Scientist: The target is an ASCH domain-containing protein from Planctomycetales: MSRSSNGSITLHPSPARVAGKTGSSEGAAGMLLFKKKFLPAIRAGDKTQTIRLWKWRMMRAGQRSYIPGAGYIRIDGVQEVAIDDLTDADALPDGFATAAALQAELQDIYGEKVAAGYKAFRVTFHLATEGDSTAKSSRGE

The starting binder is a nanobody, numbered sequentially along its chain: DVQLVESGGGLVQPGGSLRLSCAASESLESINFMAWYRQGPGEQRELVAVINRRGRAGYADSVKGRFTISRDNAKNMVYLLMSNLRPEDTAVYYCNRLNREPWGQGTQVTVSS

Modelled complex:
């Protein structure tokens, strides 16, 4: 049986280290950890979303972050969601075929953390090379 | 930035159909997910449908079975075929790269009861 949890289960204390007013510092504490099984999809651009359970929002749109094993990303949005209201449209960018499959991955953590006051956040992101101008190398100008 | 221009909205009767179009200013081949959102008066934008570059699609529960998202990467177009329209489908519809700037102006769909 594969692990049933979303790769975002790996809890982090890290984003607080880069707090500052914008929270946009990259590198030092802005990592997102994923199970190895999700990394190929992230590298291919087939997974651009993760559901994280936090007591407070820990990331913001526009922030740069790093995924070990996949590279640098930009956070496109962070939206509080109700896991029970997720749809198949929500699930596809997370790398799941259906809302039910995504909800099953979240179930082990969801119940315990909701009782402890955690909220679910949809974090959308893209690899730094998607849609960006490539080559920050010299451009001859 | 990829500019996105929505079109094809209009006034239709309940039960009617519309096909929305989204023209992208650059190639969609490097863009995995394209999506349609909608926003009713005083509401937040709602994700309606999403499609990946291989054509796999996902839908909000409220539109599943009635709406079909598709894309033509060669023409840089994304479509939303809407069937069996209901008054609650009335909204401004937006094409987007999964909640990324910039947003287009959208196209108004009005379903009169």
């Amino acid at each position: 049986m594969s692990r049933s949890s979303n790769g975002s289960i790996t809890l982090h204390p890290s984003p607080a280290r880069v707090a500052g007013k914008t929270g946009s510092s990259e590198g030092a504490a802005g990592m997102l950890l994923f199970k190895k099984k999700f990394l190929p999809a992230i590298r291919a651009g087939d997974k651009t979303q993760t559901i994280r359970l936090w007591k407070w929002r820990m990331m913001r749109a526009g922030q740069r972050s790093y995924i070990p094993g996949a590279g640098y990303i930009r956070i496109d949005g962070v939206q509080e969601v109700a896991i029970d209201d997720l749809t198949d449209a929500d699930a596809l960018p997370d790398g799941f075929a259906t809302a039910a499959a995504l909800q099953a991955e979240l179930q082990d953590i969801y119940g315990e953390k909701v009782a402890a006051g955690y909220k679910a956040f949809r974090v959308t992101f893209h690899l730094a090379t998607e849609g960006d101008s490539t080559a920050k190398s010299s451009r001859g100008e | 930035d990829v500019q996105l221009v929505e079109s094809g909205g209009g006034l239709v009767q309940p039960g009617g159909s519309l096909r929305l179009s989204c023209a992208a200013s650059e190639s969609l081949e490097s863009i995995n997910f394209m999506a349609w959102y909608r926003q009713g008066p005083g509401e937040q934008r709602e994700l309606v449908a999403v499609i990946n570059r291989r054509g796999r699609a996902g839908y909000a529960d409220s539109v599943k079975g009635r709406f079909t998202i598709s894309r033509d990467n060669a023409k840089n177009m994304v479509y939303l075929l809407m069937s069996n329209l209901r008054p609650e489908d009335t909204a401004v519809y937006y094409c987007n790269r999964l909640n990324r700037e910039p947003w287009g102006q959208g196209t108004q769909v009005t379903v009169s009861s």

Colleague: Every structure and outcome here is a computed prediction, and none is a laboratory measurement.

Scientist: Does the nanobody's Arg56Glu mutant bind the target less well than the starting design?

Colleague: No, it is predicted to bind better. In CDR2, Arg56 rests against the target's Leu92 and Ala97, whereas glutamate only grazes Leu92. Those contacts don't explain the gain. This mutant becomes the parent for what follows.

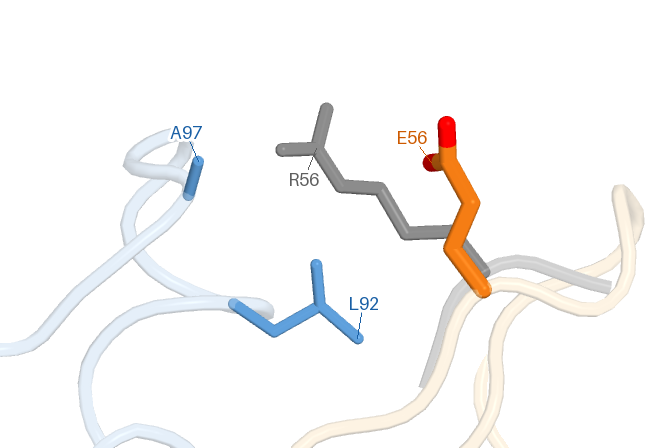
Arg56Glu, with the old side chain in gray, the new one in orange, and target residues Leu92 and Ala97 in blue. In every panel, a dashed line is a polar contact in that particular model; a bond that most other predictions lack is treated as absent in the text.

Scientist: Is binding impaired by Leu98Phe, in CDR3?

Colleague: No, predicted binding is preserved. Leucine sits against the target's Pro93, and the larger ring also reaches Gln49 and Thr124. The extra contact brings no clear benefit, so the parent stays.

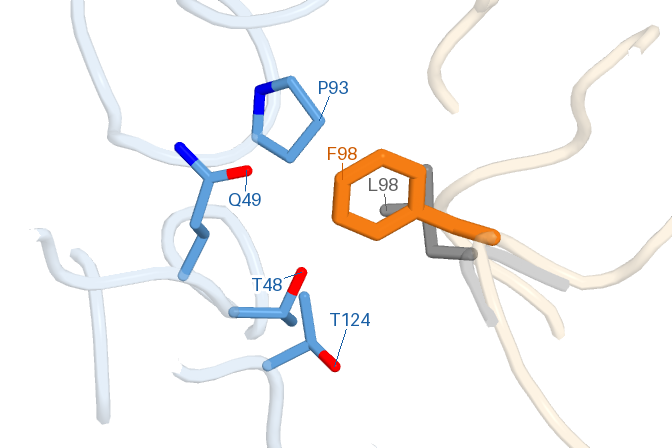
Leu98Phe, with target residues Thr48, Gln49, Pro93 and Thr124.

Scientist: Does the Asn99Phe mutant still hold onto the target as well as the parent?

Colleague: Yes, just as well in the prediction. This CDR3 asparagine brushes the target's Asp76, Gly77 and Thr124, while phenylalanine leans on Gln79. That seems an even trade, and it isn't kept.

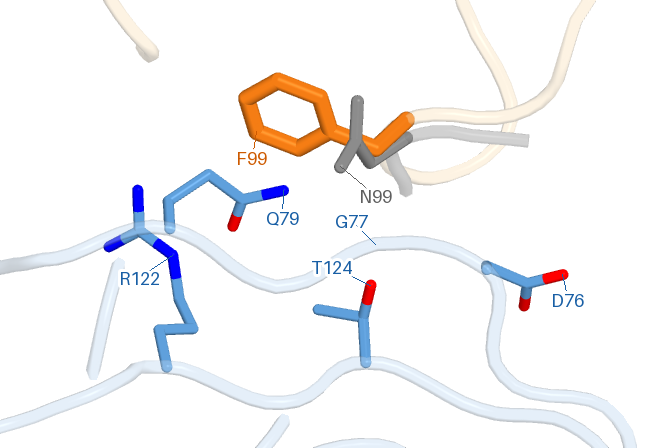
Asn99Phe, with target residues Asp76, Gly77, Gln79, Arg122 and Thr124.

Scientist: Does the Arg54Lys mutant bind less well?

Colleague: No, it is expected to bind about as well. Arg54 in CDR2 forms a salt bridge with the target's Asp46, and lysine finds no lasting partner. Perhaps the binder's Arg53, which pairs with the same aspartate, covers the loss. The parent keeps Arg54.

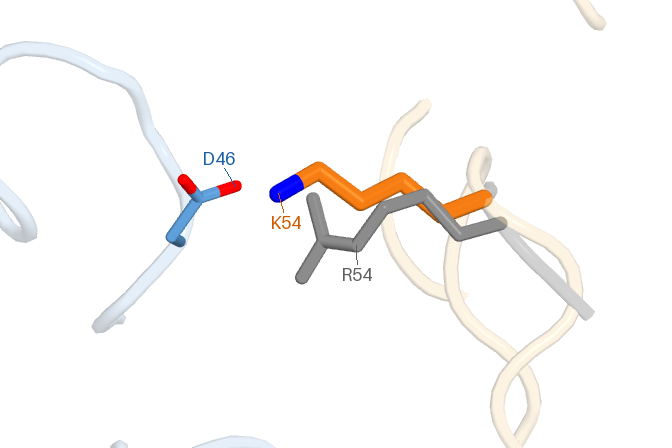
Arg54Lys, with target residue Asp46.

Scientist: Is binding impaired by Leu98Tyr?

Colleague: Not at all; it is predicted to be enhanced. Like phenylalanine, tyrosine keeps leucine's contact with the target's Pro93 and extends to Gln49 and Thr124. It also hydrogen-bonds to Gln49. Since the ring alone makes little difference, the hydroxyl probably supplies the gain by giving that glutamine a polar partner. This is the new parent.

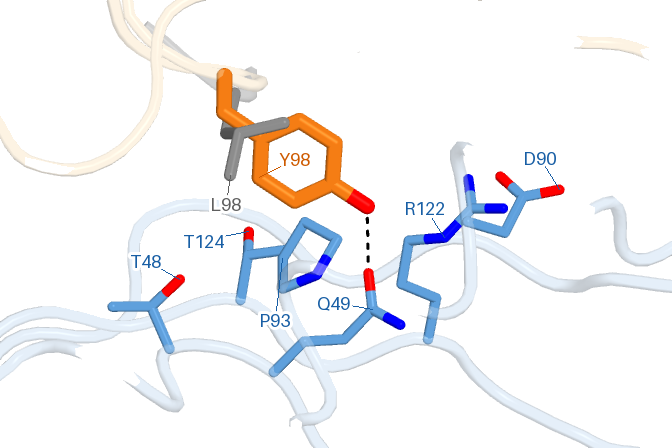
Leu98Tyr, with target residues including Gln49, Pro93 and Thr124.

Scientist: Does the Gly58Tyr mutant hold on as well as that parent?

Colleague: No, its predicted hold is far weaker. Gly58 in CDR2 lies just within reach of the target's Asp88, Ala89 and Leu92, on a helical stretch. With tyrosine, the nanobody can't be placed reliably on the target. Glycine has no side chain, so the likely problem is a lack of room for the ring.

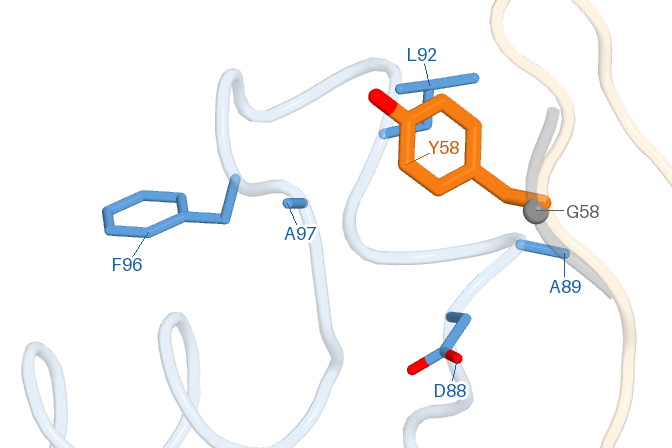
Gly58Tyr laid onto the parent's pose, with target residues including Asp88, Ala89 and Leu92.

Scientist: Does the Ser30Glu mutant bind less well?

Colleague: No, modelled binding is about the same. Neither side chain at this CDR1 position makes a consistent contact with the target, which may be why the added charge matters little. Serine stays.

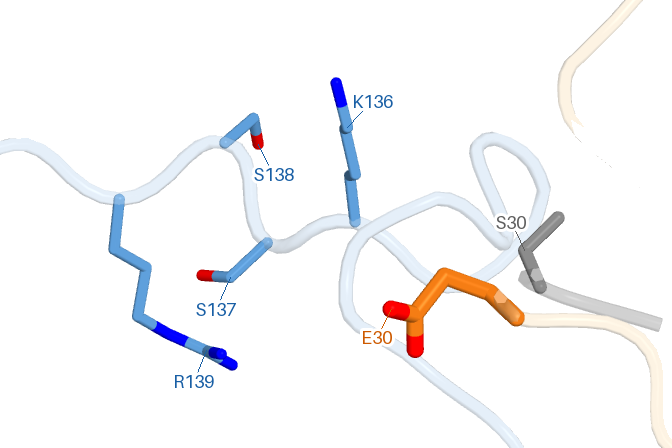
Ser30Glu, with target residues Lys136, Ser137, Ser138 and Arg139.

Scientist: Is binding impaired by Gly58Phe?

Colleague: Yes, severely, according to the prediction. Glycine's light contact with the target's Asp88, Ala89 and Leu92 gives way to an uncertain arrangement of the two proteins. Phenylalanine lacks tyrosine's hydroxyl yet also fares badly, which points to the bulk of the ring. The change is dropped.

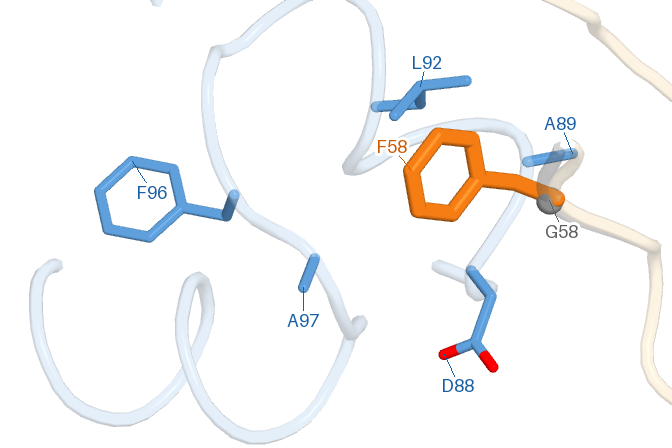
Gly58Phe laid onto the parent's pose, with target residues including Asp88, Ala89 and Leu92.

Scientist: Does the Asn99Tyr mutant still hold on as well as before?

Colleague: Yes, and it is predicted to hold even better. In this parent, asparagine only skims the target's Asp76, Gln79, Arg122 and Thr124. Tyrosine settles against the strand residues Gln79, Arg122 and Thr124 and hydrogen-bonds to Arg122. A ring with a polar tip may suit this polar surface better than phenylalanine does, though that mutant has a different parent. Tyr99 is carried forward.

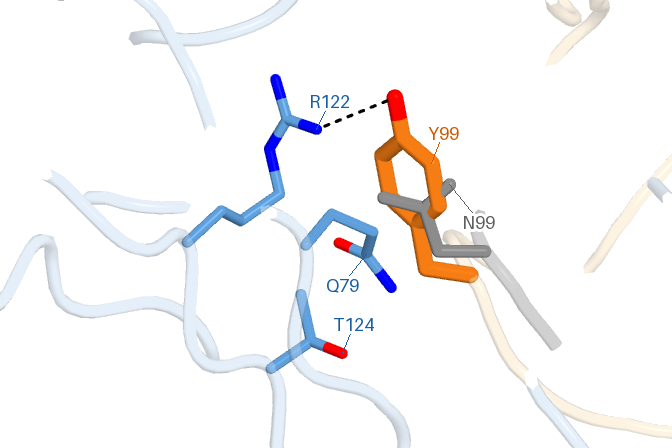
Asn99Tyr, with target residues Gln79, Arg122 and Thr124.

Scientist: Does the Gly58Ala mutant bind less well than this new parent?

Colleague: No, computed binding is much the same. Alanine turns glycine's faint contacts with the target's Asp88 and Leu92 into firmer ones, and the binder's Tyr99 gains a backbone hydrogen bond to the target's Thr124. A methyl group apparently fits where a ring doesn't, but it offers no clear advantage, so glycine stays.

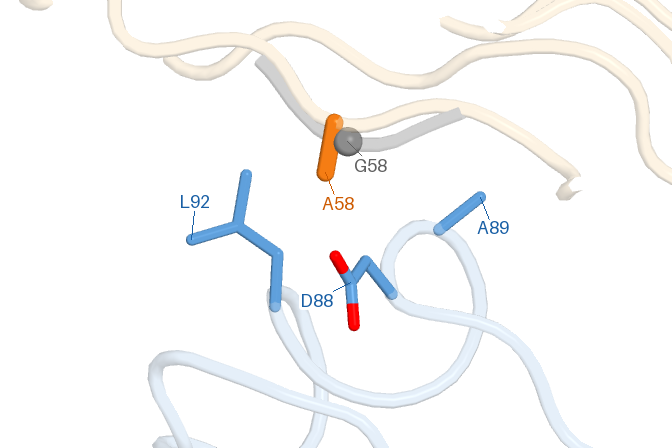
Gly58Ala, with target residues Asp88, Ala89 and Leu92.

Scientist: Is binding impaired by Arg100Tyr?

Colleague: Yes, it is predicted to be impaired. Arg100 in CDR3 lies against the target's Asp76 and His126, forming a salt bridge with the first and a hydrogen bond with the second. Tyrosine merely rests on Asp76. Being uncharged, it can't replace the salt bridge, and the lost polar bonds probably account for the decline. Arginine stays.

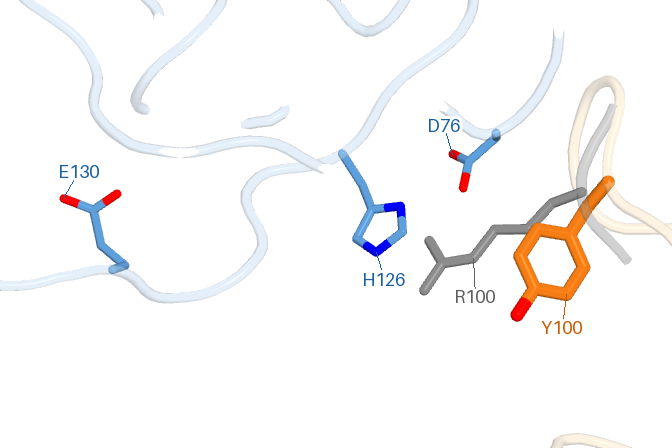
Arg100Tyr, with target residues Asp76, His126 and Glu130.

Scientist: Does the Gly58Glu mutant keep the parent's hold on the target?

Colleague: No, it is expected to hold on far less well. Where glycine sits lightly beside the target's Asp88, Ala89 and Leu92, glutamate leaves the complex without a dependable predicted structure. Crowding would fit this result and those for the rings, and repulsion from Asp88 may add to it. The parent is unchanged.

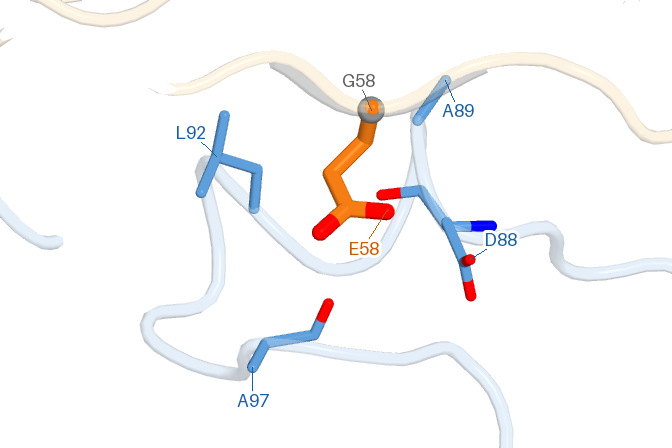
Gly58Glu laid onto the parent's pose, with target residues Asp88, Ala89, Leu92 and Ala97.

Scientist: Does the Phe33Leu mutant bind less well?

Colleague: Yes, far less well in the prediction. Phe33 in CDR1 spans the target's Asp46, Thr48, Leu92 and Pro93, while leucine retains only Pro93. Elsewhere, the binder's Tyr98 no longer lies against the target's Gln49, nor its Tyr99 against Gln79 and Arg122, although the binder's Asp61 now meets the target's Thr87. The broad, flat ring seems to seat the nanobody so that CDR3 can engage. Phe33 stays.

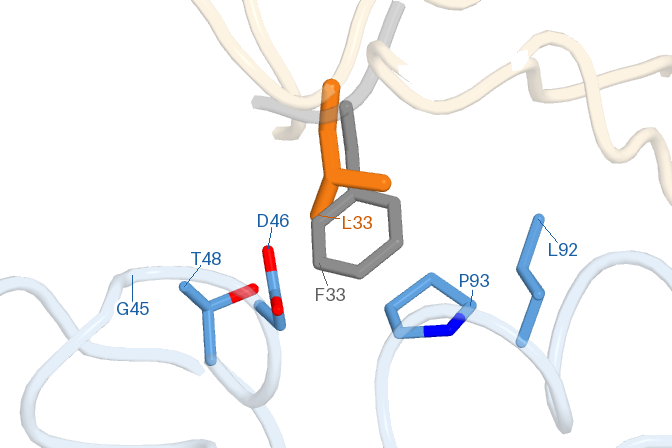
Phe33Leu, with target residues Gly45, Asp46, Thr48, Leu92 and Pro93.

Scientist: Is binding impaired by Tyr59Leu?

Colleague: No, it is modelled as preserved. Either residue at this CDR2 position makes only glancing contact with the target's Thr87, Asp88 and Ala89, so the ring probably contributes little. The change isn't adopted.

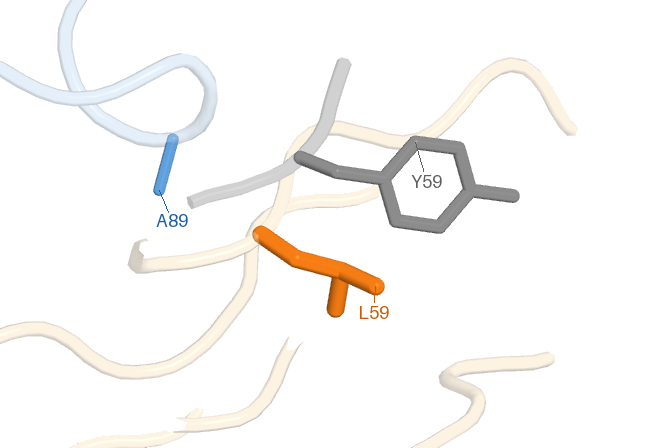
Tyr59Leu, with target residue Ala89.

Scientist: Does the Ile51Thr mutant still hold on as well?

Colleague: Yes, its predicted hold is about equal. Ile51 in CDR2 has no persistent contact with the target, and the smaller, polar threonine scarcely reaches the target's Leu92. The parent keeps isoleucine.

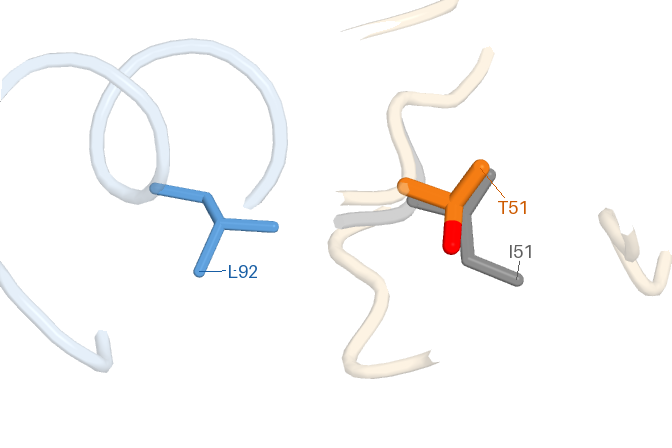
Ile51Thr, with target residue Leu92.

Scientist: Does the Arg53Lys mutant bind less well?

Colleague: No, it is predicted to bind about as well. This CDR2 arginine forms a salt bridge with the target's Asp46, whereas lysine just brushes Ala44. As with Arg54Lys, the neighbouring arginine may be enough. Arg53 stays.

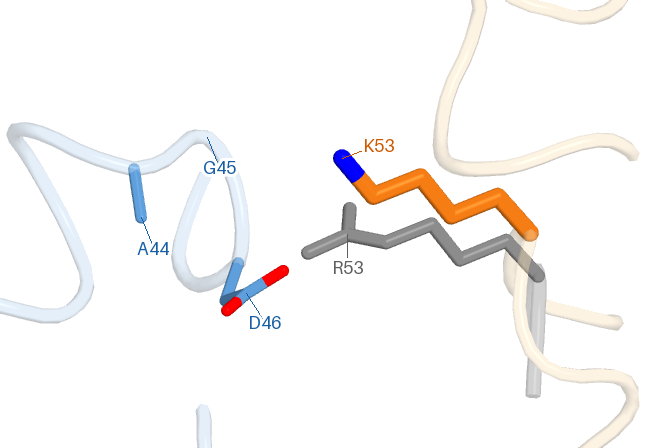
Arg53Lys, with target residues Ala44, Gly45 and Asp46.

Scientist: Which design comes out best overall?

Colleague: The one carrying Arg56Glu, Leu98Tyr and Asn99Tyr. It is predicted to bind far better than the starting design, and its interface is modelled with confidence.

Its sequence is: DVQLVESGGGLVQPGGSLRLSCAASESLESINFMAWYRQGPGEQRELVAVINRRGEAGYADSVKGRFTISRDNAKNMVYLLMSNLRPEDTAVYYCNRYYREPWGQGTQVTVSS

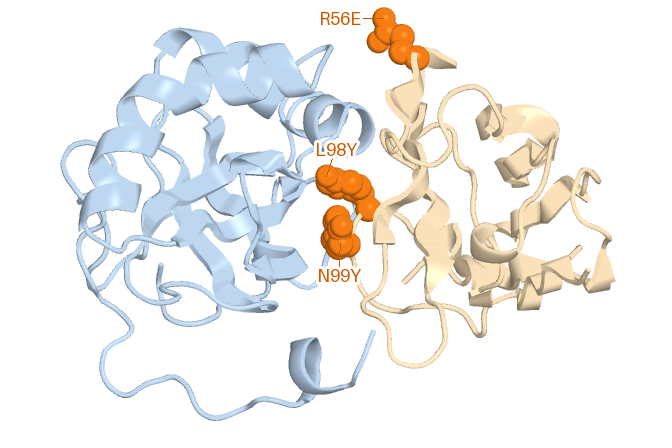
The final complex, with the target in pale blue, the binder in pale orange, and the side chains from Arg56Glu, Leu98Tyr and Asn99Tyr as orange spheres.

Scientist: So what does this target want from a binder?

Colleague: The predictions favor phenylalanine at binder position 33, spanning the target's Asp46 and Thr48 in a loop and Leu92 and Pro93 in a helix. In CDR3, they favor side chains that combine close contact with polar bonds: Tyr98 for the target's Gln49, Tyr99 for its Arg122, and Arg100 for its Asp76 and His126. Glutamate is preferred to arginine at binder position 56, for unclear reasons.

The binder's Arg53 and Arg54 both pair with the target's Asp46, and either one tolerates lysine while the other remains. The modelled interface also has the binder's Asn32 hydrogen-bonding to the target's Gly45 and Asp46, its Leu47 and Val50 against the helix around Ala89, and its Lys64 paired with Asp88, though no mutant tests these.

The predictions argue against shrinking the binder's Phe33 to leucine, trading the charge of Arg100 for tyrosine, or putting a ring or glutamate at position 58. There, beside the target's helix, they favor a residue as small as glycine or alanine.